# Side-chain variants of a minibinder against a Microbacterium cupin protein

The target is the (S)-ureidoglycine aminohydrolase cupin domain-containing protein from Microbacterium.

Target sequence: MTRLEPFQPLDVAAVDVAGISVPDDLRLEGEPSTGFIDVAVVGDTTVGIWEMTAGSMRDIEADEVFVVVSGEATVELIGEDGQVTRTIELRAGSLCRLETGMLTRWHVPVALRKVYILRDIEPEP

Starting minibinder sequence: MTIEEILEEAMRRYGITRPEMDRLIKLLGSAEVVMDRIRNGDDGRDYPNQTAYIVYKRLKRFVNQ

Predicted complex (target, then binder):
């Protein structure tokens, strides 16, 4: 299992993040896959790598900060009545905060890979 | 406790919203299947949605405390 060891840098682009097809009820366009791997626990946070291949999906977000390493996305924030309330554009270098319960749609024209930092209430060893 | 009572208490303790819990339940098919995977020690690494995985880990932690 890939781990970010102290004083041993990890090449985020080279980590194998085996993706699984987005389930039908979450898929919007194309045949996207998502994958993720946790690589470290630092204090009460989990650090990991996430990837989405080209396509579109809906999701429910967790409380996280992430930085995009590669790829592109348009992400729509969805209100209670199903309308888009805000839209953001992501590219390599984008640093973004998401909060628990945000309803989103991800439109990924070029496979996107991000490093995420999540609050981990009780990490599993 | 009933399965629903377990889910509701875990949601309260860990700040899990109903839509997040429902995402996990739908992914696995039923709340009974979710509980069976926890009892069998499944680590959840084969889940295709990160939010469902996060919810699963928190629920498992609650059940195993």
């Amino acid at each position: 299992m890939t781990r970010l060891e102290p004083f041993q840098p990890l090449d985020v682009a080279a980590v194998d993040v085996a993706g699984i097809s987005v389930p039908d009820d979450l898929r919007l366009e194309g045949e996207p896959s998502t994958g993720f791997i946790d690589v470290a626990v630092v204090g009460d946070t989990t650090v990991g790598i996430w990837e989405m291949t080209a396509g579109s999906m809906r999701d429910i977000e967790a409380d996280e900060v992430f930085v995009v390493v590669s790829g592109e996305a348009t992400v729509e924030l969805i209100g209670e009545d199903g309308q888009v309330t805000r839209t953001i554009e992501l590219r390599a270098g984008s640093l973004c905060r998401l909060e628990t319960g945000m309803l989103t749609r991800w439109h990924v024209p070029v496979a996107l890979r991000k490093v995420y930092i999540l609050r981990d209430i009780e990490p599993e060893p | 406790m009933t399965i629903e009572e377990i889910l509701e208490e875990a949601m309260r303790r860990y700040g899990i919203t109903r839509p997040e819990m429902d995402r996990l339940i739908k992914l696995l098919g039923s709340a009974e299947v979710v509980m069976d995977r926890i009892r069998n020690g499944d680590d959840g690494r084969d889940y295709p949605n990160q939010t469902a995985y996060i919810v699963y880990k928190r629920l498992k932690r609650f059940v195993n405390q």

All structures and outcomes here are computed predictions, not measurements, and real binding may differ.

1. The first variant combines Q50N and R61Y in binder helix 4. Q50 lies against target F36, W50 and Y116 and hydrogen-bonds to Y116, while R61 forms salt bridges with target D120 and E122. The predicted effect is a looser hold, so the starting design remains the running best. The variant cannot be placed reliably on the target. Asparagine may be too short to reach Y116, and tyrosine lacks the charge for the salt bridges; either could be responsible.

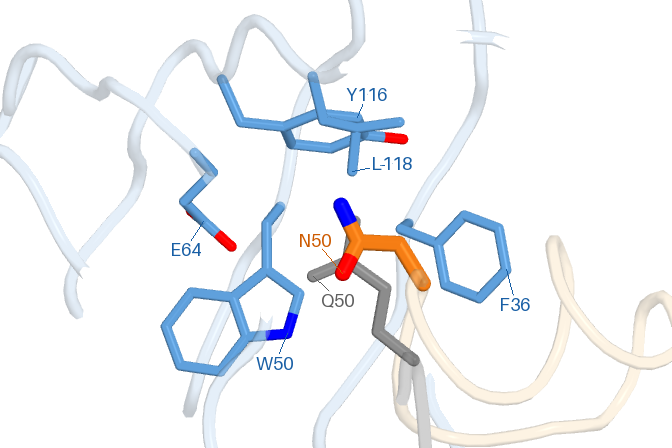
Q50N near target F36, W50 and Y116, with the old side chain in gray, the new one in orange and target residues in blue. The close-ups each come from a single predicted structure, whose polar contacts are dashed; the text goes by what most predictions agree on, which may be fewer bonds.

2. R23M changes a helix 2 arginine that touches target L26 and I60 and pairs with target D59. The modelled consequence is strengthened binding, and the edit is carried forward. Methionine keeps the I60 contact, while binder L27 now meets target P23 and binder N49 meets target L26. A flexible, nonpolar side chain probably lets this region settle against the target well enough to outweigh the lost salt bridge.

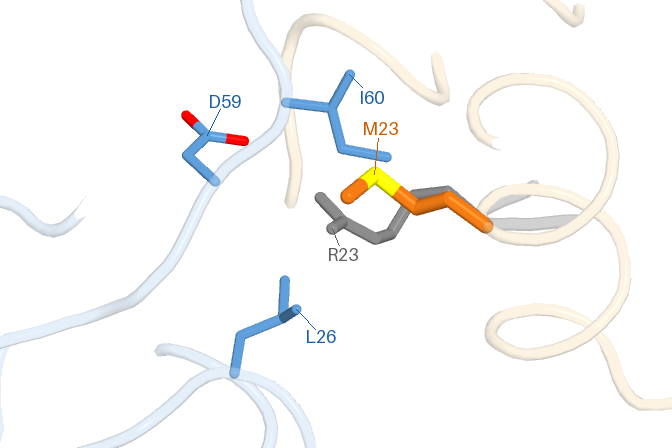
R23M beside target L26, D59 and I60.

3. Y53F, R58E and R61L all fall in helix 4. Y53 rests on target F36, R58 hydrogen-bonds to the backbone of target R119 and lies against target I121, and R61 now only grazes I121. The model suggests that affinity ends up far lower than in the running best. No dependable pose emerges. Glutamate cannot donate arginine's hydrogen bond and brings negative charge toward an acidic target segment, a plausible cause that cannot be separated from the other edits.

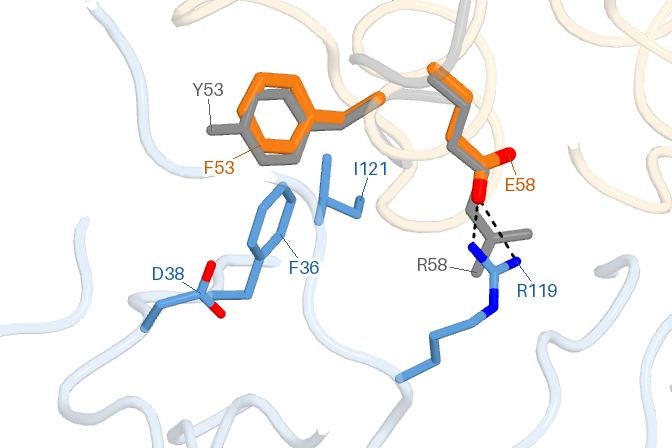
R58E and Y53F with target F36, R119 and I121.

4. M23Q and K26I alter helix 2, where M23 contacts target I60 and K26 makes a salt bridge with target D25. The pair seems to hurt predicted binding and is set aside. Glutamine touches both target L26 and I60, but isoleucine hardly reaches D25. The missing charge pair is a likely cost, although added polarity at binder position 23 may contribute.

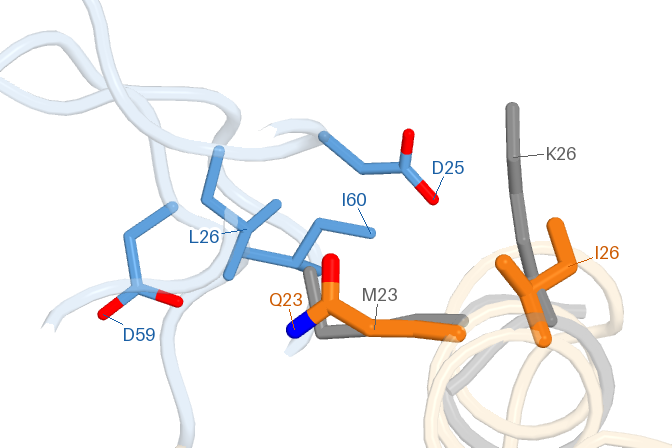
M23Q and K26I facing target D25, L26 and I60.

5. E20K in helix 2 accompanies R61M in helix 4. E20 brushes target I60, E61, T100 and G101, and R61 brushes target I121. The computed hold on the target is much looser, and the binder's position becomes uncertain. Such faint original contacts do not explain so large a loss.

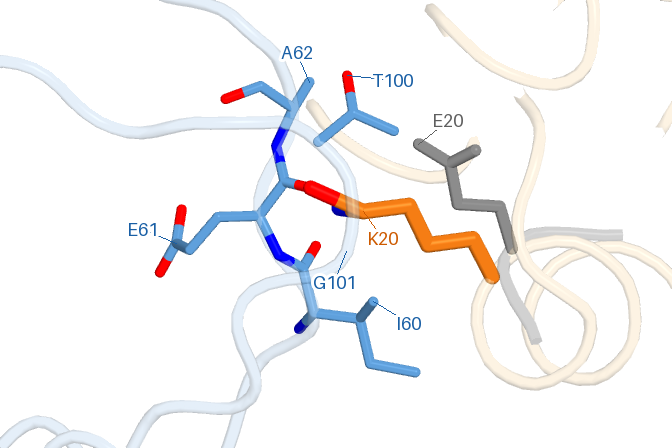
E20K near target I60, E61, T100 and G101.

6. E20I replaces the same glutamate, at the fringe of target I60, E61, T100 and G101, with no accompanying edit. The expected consequence is weakened binding. Isoleucine settles against target I60, G101 and L103, but binder R12 and R13 lose hydrogen bonds to the backbone of target P125 and E124. Accommodating the branched side chain may shift the binder at the expense of contacts elsewhere.

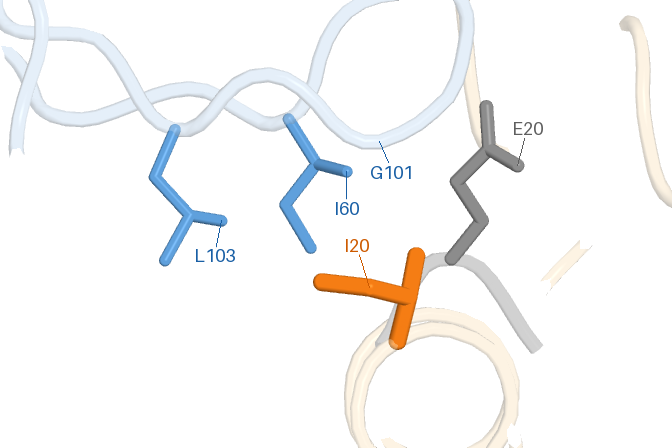
E20I with target I60, G101 and L103, the old binder superimposed on the new pose.

7. R58F exchanges the helix 4 arginine that bonds to the backbone of target R119 and leans on target I121. The model puts affinity far below that of the running best and offers no trustworthy pose. Phenylalanine has neither a side-chain hydrogen-bond donor nor a positive charge, and its rigid ring probably suits this acidic stretch of the target poorly.

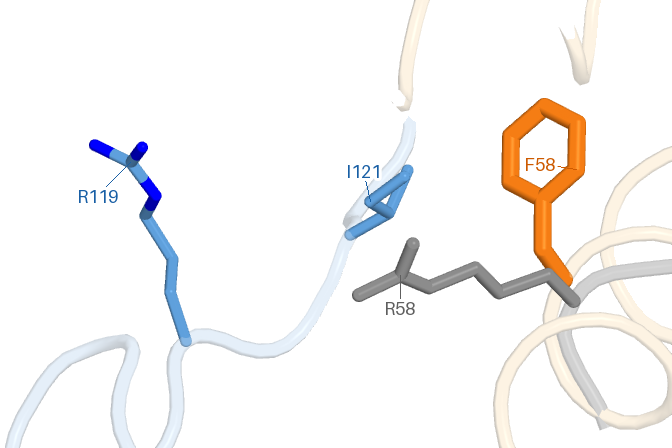
R58F beside target R119 and I121.

8. R13P and Y14H lie in helix 1. R13 contacts target E124, with a hydrogen bond between their backbones, and Y14 lies against target P123. In the prediction, these edits hurt binding badly. The complex is left undefined. Proline lacks a backbone NH and may distort the helix, while histidine offers P123 a smaller, more polar ring.

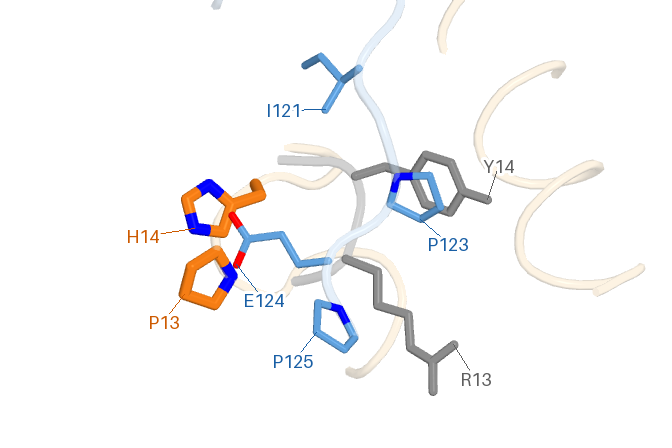
R13P and Y14H near target P123 and E124, the variant superimposed on the earlier design's pose.

9. I54V shortens the helix 4 residue that sits against target L118. The predicted effect is a looser hold. Valine only skims L118, and hydrogen bonds disappear between binder R12 and target P125 and between binder Q50 and target Y116. In this design, isoleucine's extra carbon may help seat the helix and steady other contacts.

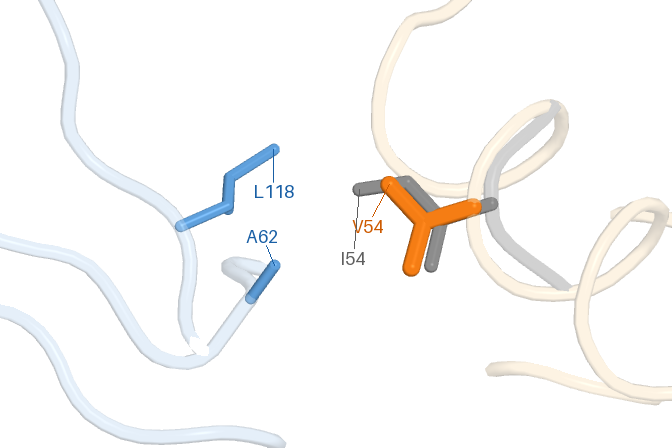
I54V with target A62 and L118.

10. T51H and K57Y change helix 4. T51 touches target I60 and hydrogen-bonds to its backbone, and K57 pairs with target D38. The computed consequence is greatly weakened binding. No clear docking arrangement is found. Histidine may be too bulky for threonine's close approach to the backbone, and tyrosine cannot keep the salt bridge, but their separate costs are unknown.

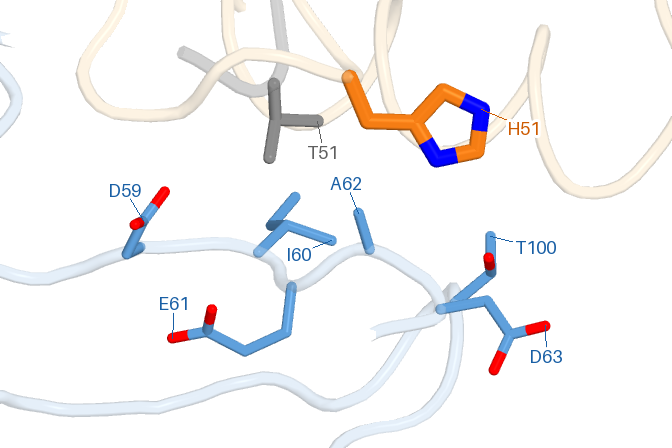
T51H among target D59, I60, E61 and A62.

11. R13W, N49V and Q50L span helix 1, a loop and helix 4. R13 shares a backbone hydrogen bond with target E124, N49 touches target L26 and bonds to target D59, and Q50 meets target F36, W50 and Y116. The model suggests much lower affinity than before. It cannot position the variant with confidence. Valine and leucine cannot reproduce the side-chain hydrogen bonds to D59 and Y116, which may account for part of the loss.

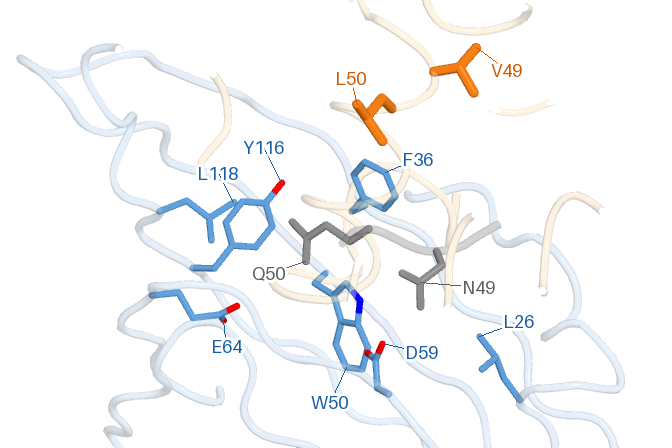
Q50L and N49V near target L26, F36, D59 and Y116, the variant overlaid on the earlier design's pose.

12. Y14E and N49L replace the helix 1 ring lying on target P123 and the loop amide that meets target L26 and D59. Predicted binding suffers severely. The pose is too uncertain to interpret. Glutamate gives up aromatic packing near the target's acidic tail, and leucine offers D59 no hydrogen bond, so both are plausible causes.

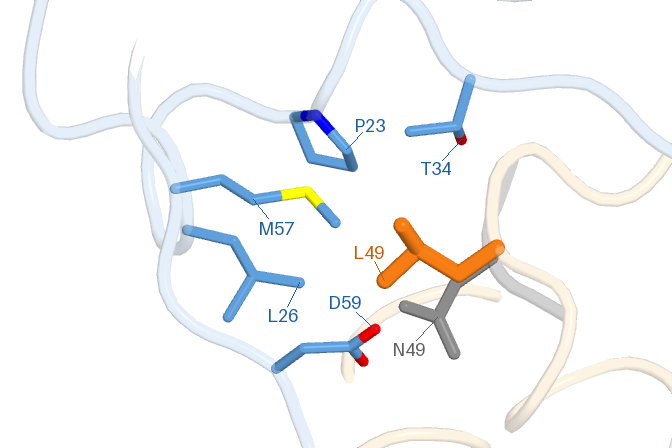
N49L near target P23, L26 and D59.

13. I54G removes the helix 4 side chain that contacts target L118. The modelled hold becomes far looser, with no reliable placement of the binder. Glycine probably leaves a gap beside L118 and also makes the helix less stable.

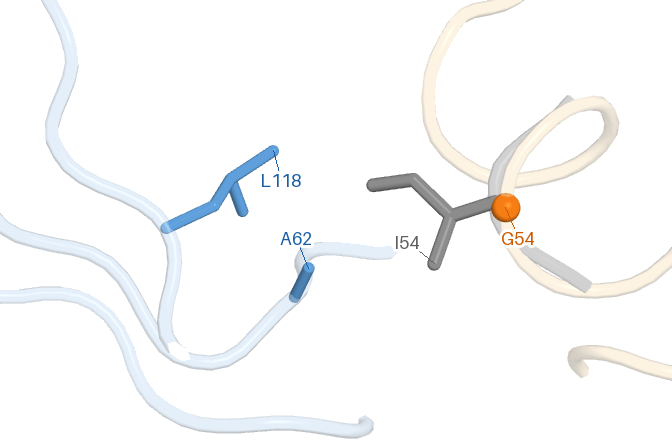
I54G opposite target A62 and L118.

14. Y47V and Q50H sit in the loop before helix 4 and in the helix itself. Y47 grazes target I20 and F36, while Q50 lies against target F36, W50 and Y116. The predicted consequence is greatly strengthened binding, and both edits join R23M in the running best. Valine remains peripheral, and histidine keeps the aromatic contacts and the Y116 hydrogen bond. Binder P48 loses its contacts with target I20 and T34, and binder R12 its bond to target P125. The contacts alone do not explain the gain; a flat imidazole may fit the aromatic cluster better, but neither edit is tested alone.

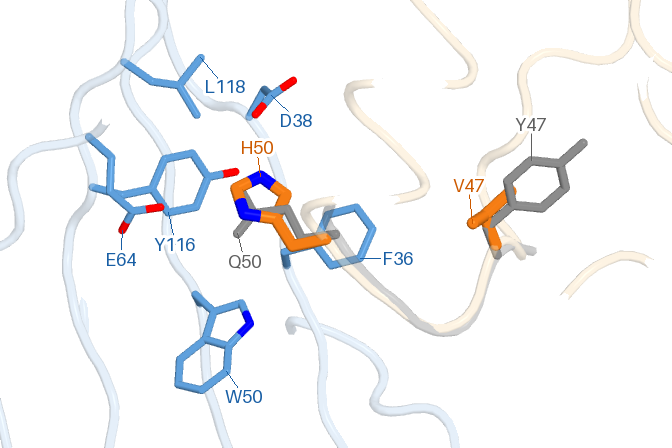
Q50H and Y47V with target F36, W50 and Y116.

15. R58K changes a helix 4 arginine that, in the running best, rests on target I121. The model leaves affinity about where it was, and arginine is retained. Lysine makes no persistent target contact. Set beside the glutamate and phenylalanine variants, this suggests that a flexible, positive side chain matters more here than any particular contact.

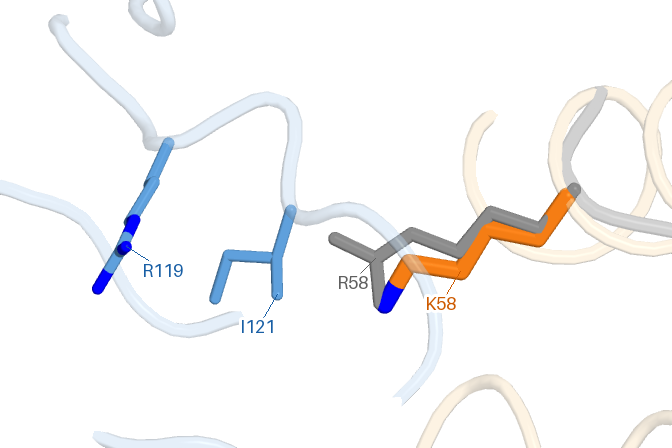
R58K beside target R119 and I121.

16. E20M in helix 2 comes with the loop edits R45K and V47I. All three old residues make only glancing contact: E20 with target I60, E61 and T100, R45 with target I20, and V47 with target I20 and F36. The combination seems to help predicted binding and becomes the running best. Methionine nestles against target I60, A62 and T100, the edited loop residues stay marginal, and binder P48 regains target I20. Unbranched methionine may fit where isoleucine did not, though the loop edits could share the credit.

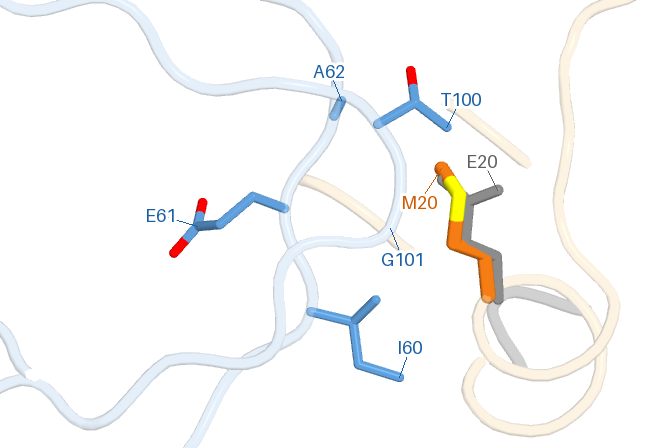
E20M among target I60, A62 and T100.

17. I54V is now applied to this running best, in which isoleucine still contacts target L118. The computed hold is neither appreciably tighter nor looser, and isoleucine stays. This time valine remains packed against L118. The edits adopted since variant 9 may seat helix 4 in a way that tolerates a shorter side chain.

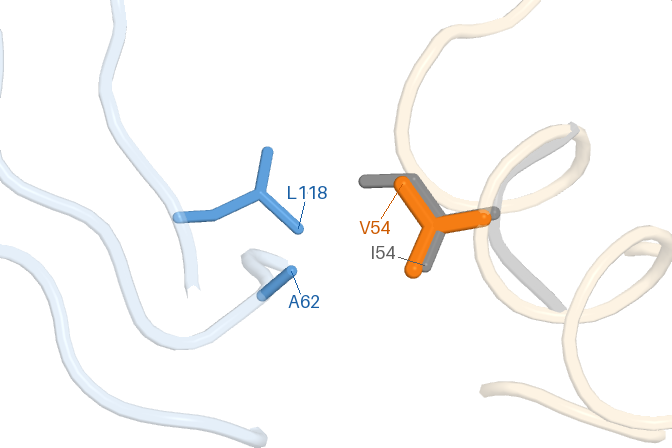
I54V next to target A62 and L118.

18. I54K and K57E in helix 4 are joined by Q65S at the binder's C terminus. I54 contacts target L118, K57 pairs with target D38, and Q65 brushes target P123. The expected consequence is weakened binding. K54 keeps the L118 contact and takes over the D38 salt bridge, while E57 and S65 find no lasting partner. Binder Y14 and R58 lose target I121, and binder M20 loses target A62. Relocating the charge pair may pull the binder away from these contacts, and D38 may repel the new glutamate.

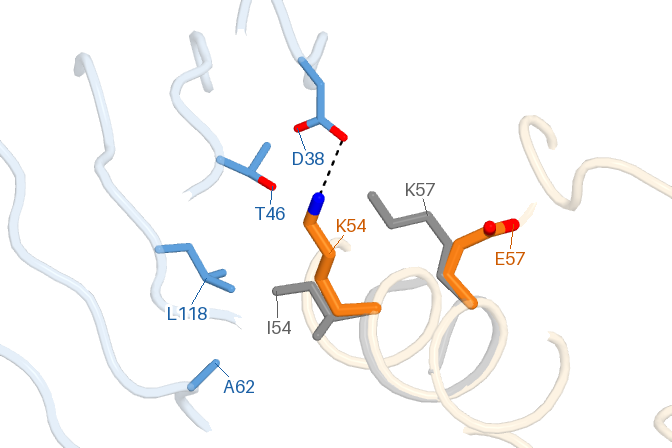
I54K and K57E with target D38, A62 and L118.

19. G15S, M20S and H50S place serines in a loop, helix 2 and helix 4. G15 skims target T100, M20 lies on target I60, A62 and T100, and H50 engages target F36, W50 and Y116. The model suggests far lower affinity than before. S15 makes only light contacts, S20 scarcely reaches I60, and S50 retains just F36. Binder Y14 loses target I121, although binder R13 gains a backbone bond to target E124. Serine is probably too small to fill the sites at binder positions 20 and 50.

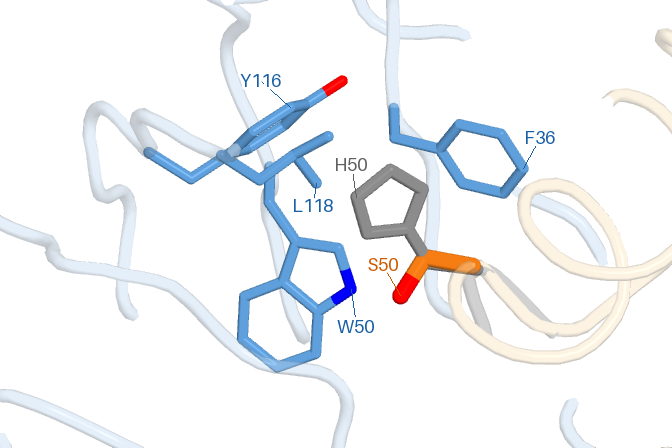
H50S facing target F36, W50 and Y116.

The best design overall is variant 16, which is predicted to bind far better than the start. It differs from the starting sequence by E20M, R23M, R45K, Y47I and Q50H.

Final sequence: MTIEEILEEAMRRYGITRPMMDMLIKLLGSAEVVMDRIRNGDDGKDIPNHTAYIVYKRLKRFVNQ

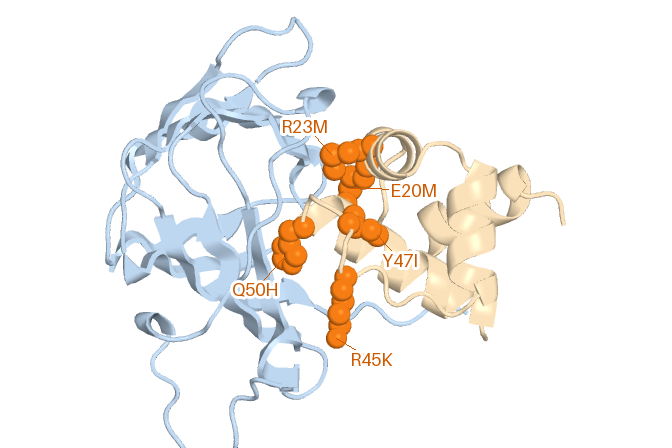
The whole final complex, with the target in pale blue, the binder in pale orange and side chains that differ from the start as orange spheres.

The predictions favor an interface built around binder helix 4. The best design has histidine at position 50, meeting target F36, W50 and Y116 with both a ring and a hydrogen bond. Around it are a small hydroxyl-bearing T51 for the target's I60 backbone, an aromatic Y53 for target F36, and an aliphatic residue at 54 for target L118, where isoleucine is more dependable than valine. On helix 2, flexible nonpolar side chains at 20 and 23 are favored around target I60, with methionine at 23 supported by a single edit. Binder Y14, L27 and P48 extend the packing onto the target's loops.

The target's acidic residues favor positive or hydrogen-bonding partners: binder K26 for target D25, N49 for D59, K57 for D38 and R61 for E122, with arginine or lysine at binder position 58. Single edits argue against glycine at 54, phenylalanine at 58 and isoleucine at 20. Combined edits argue, less specifically, against small or purely aliphatic residues at 50, nonpolar ones at 49, bulk at 51, proline in helix 1, and the loss or reversal of positive charges facing the target.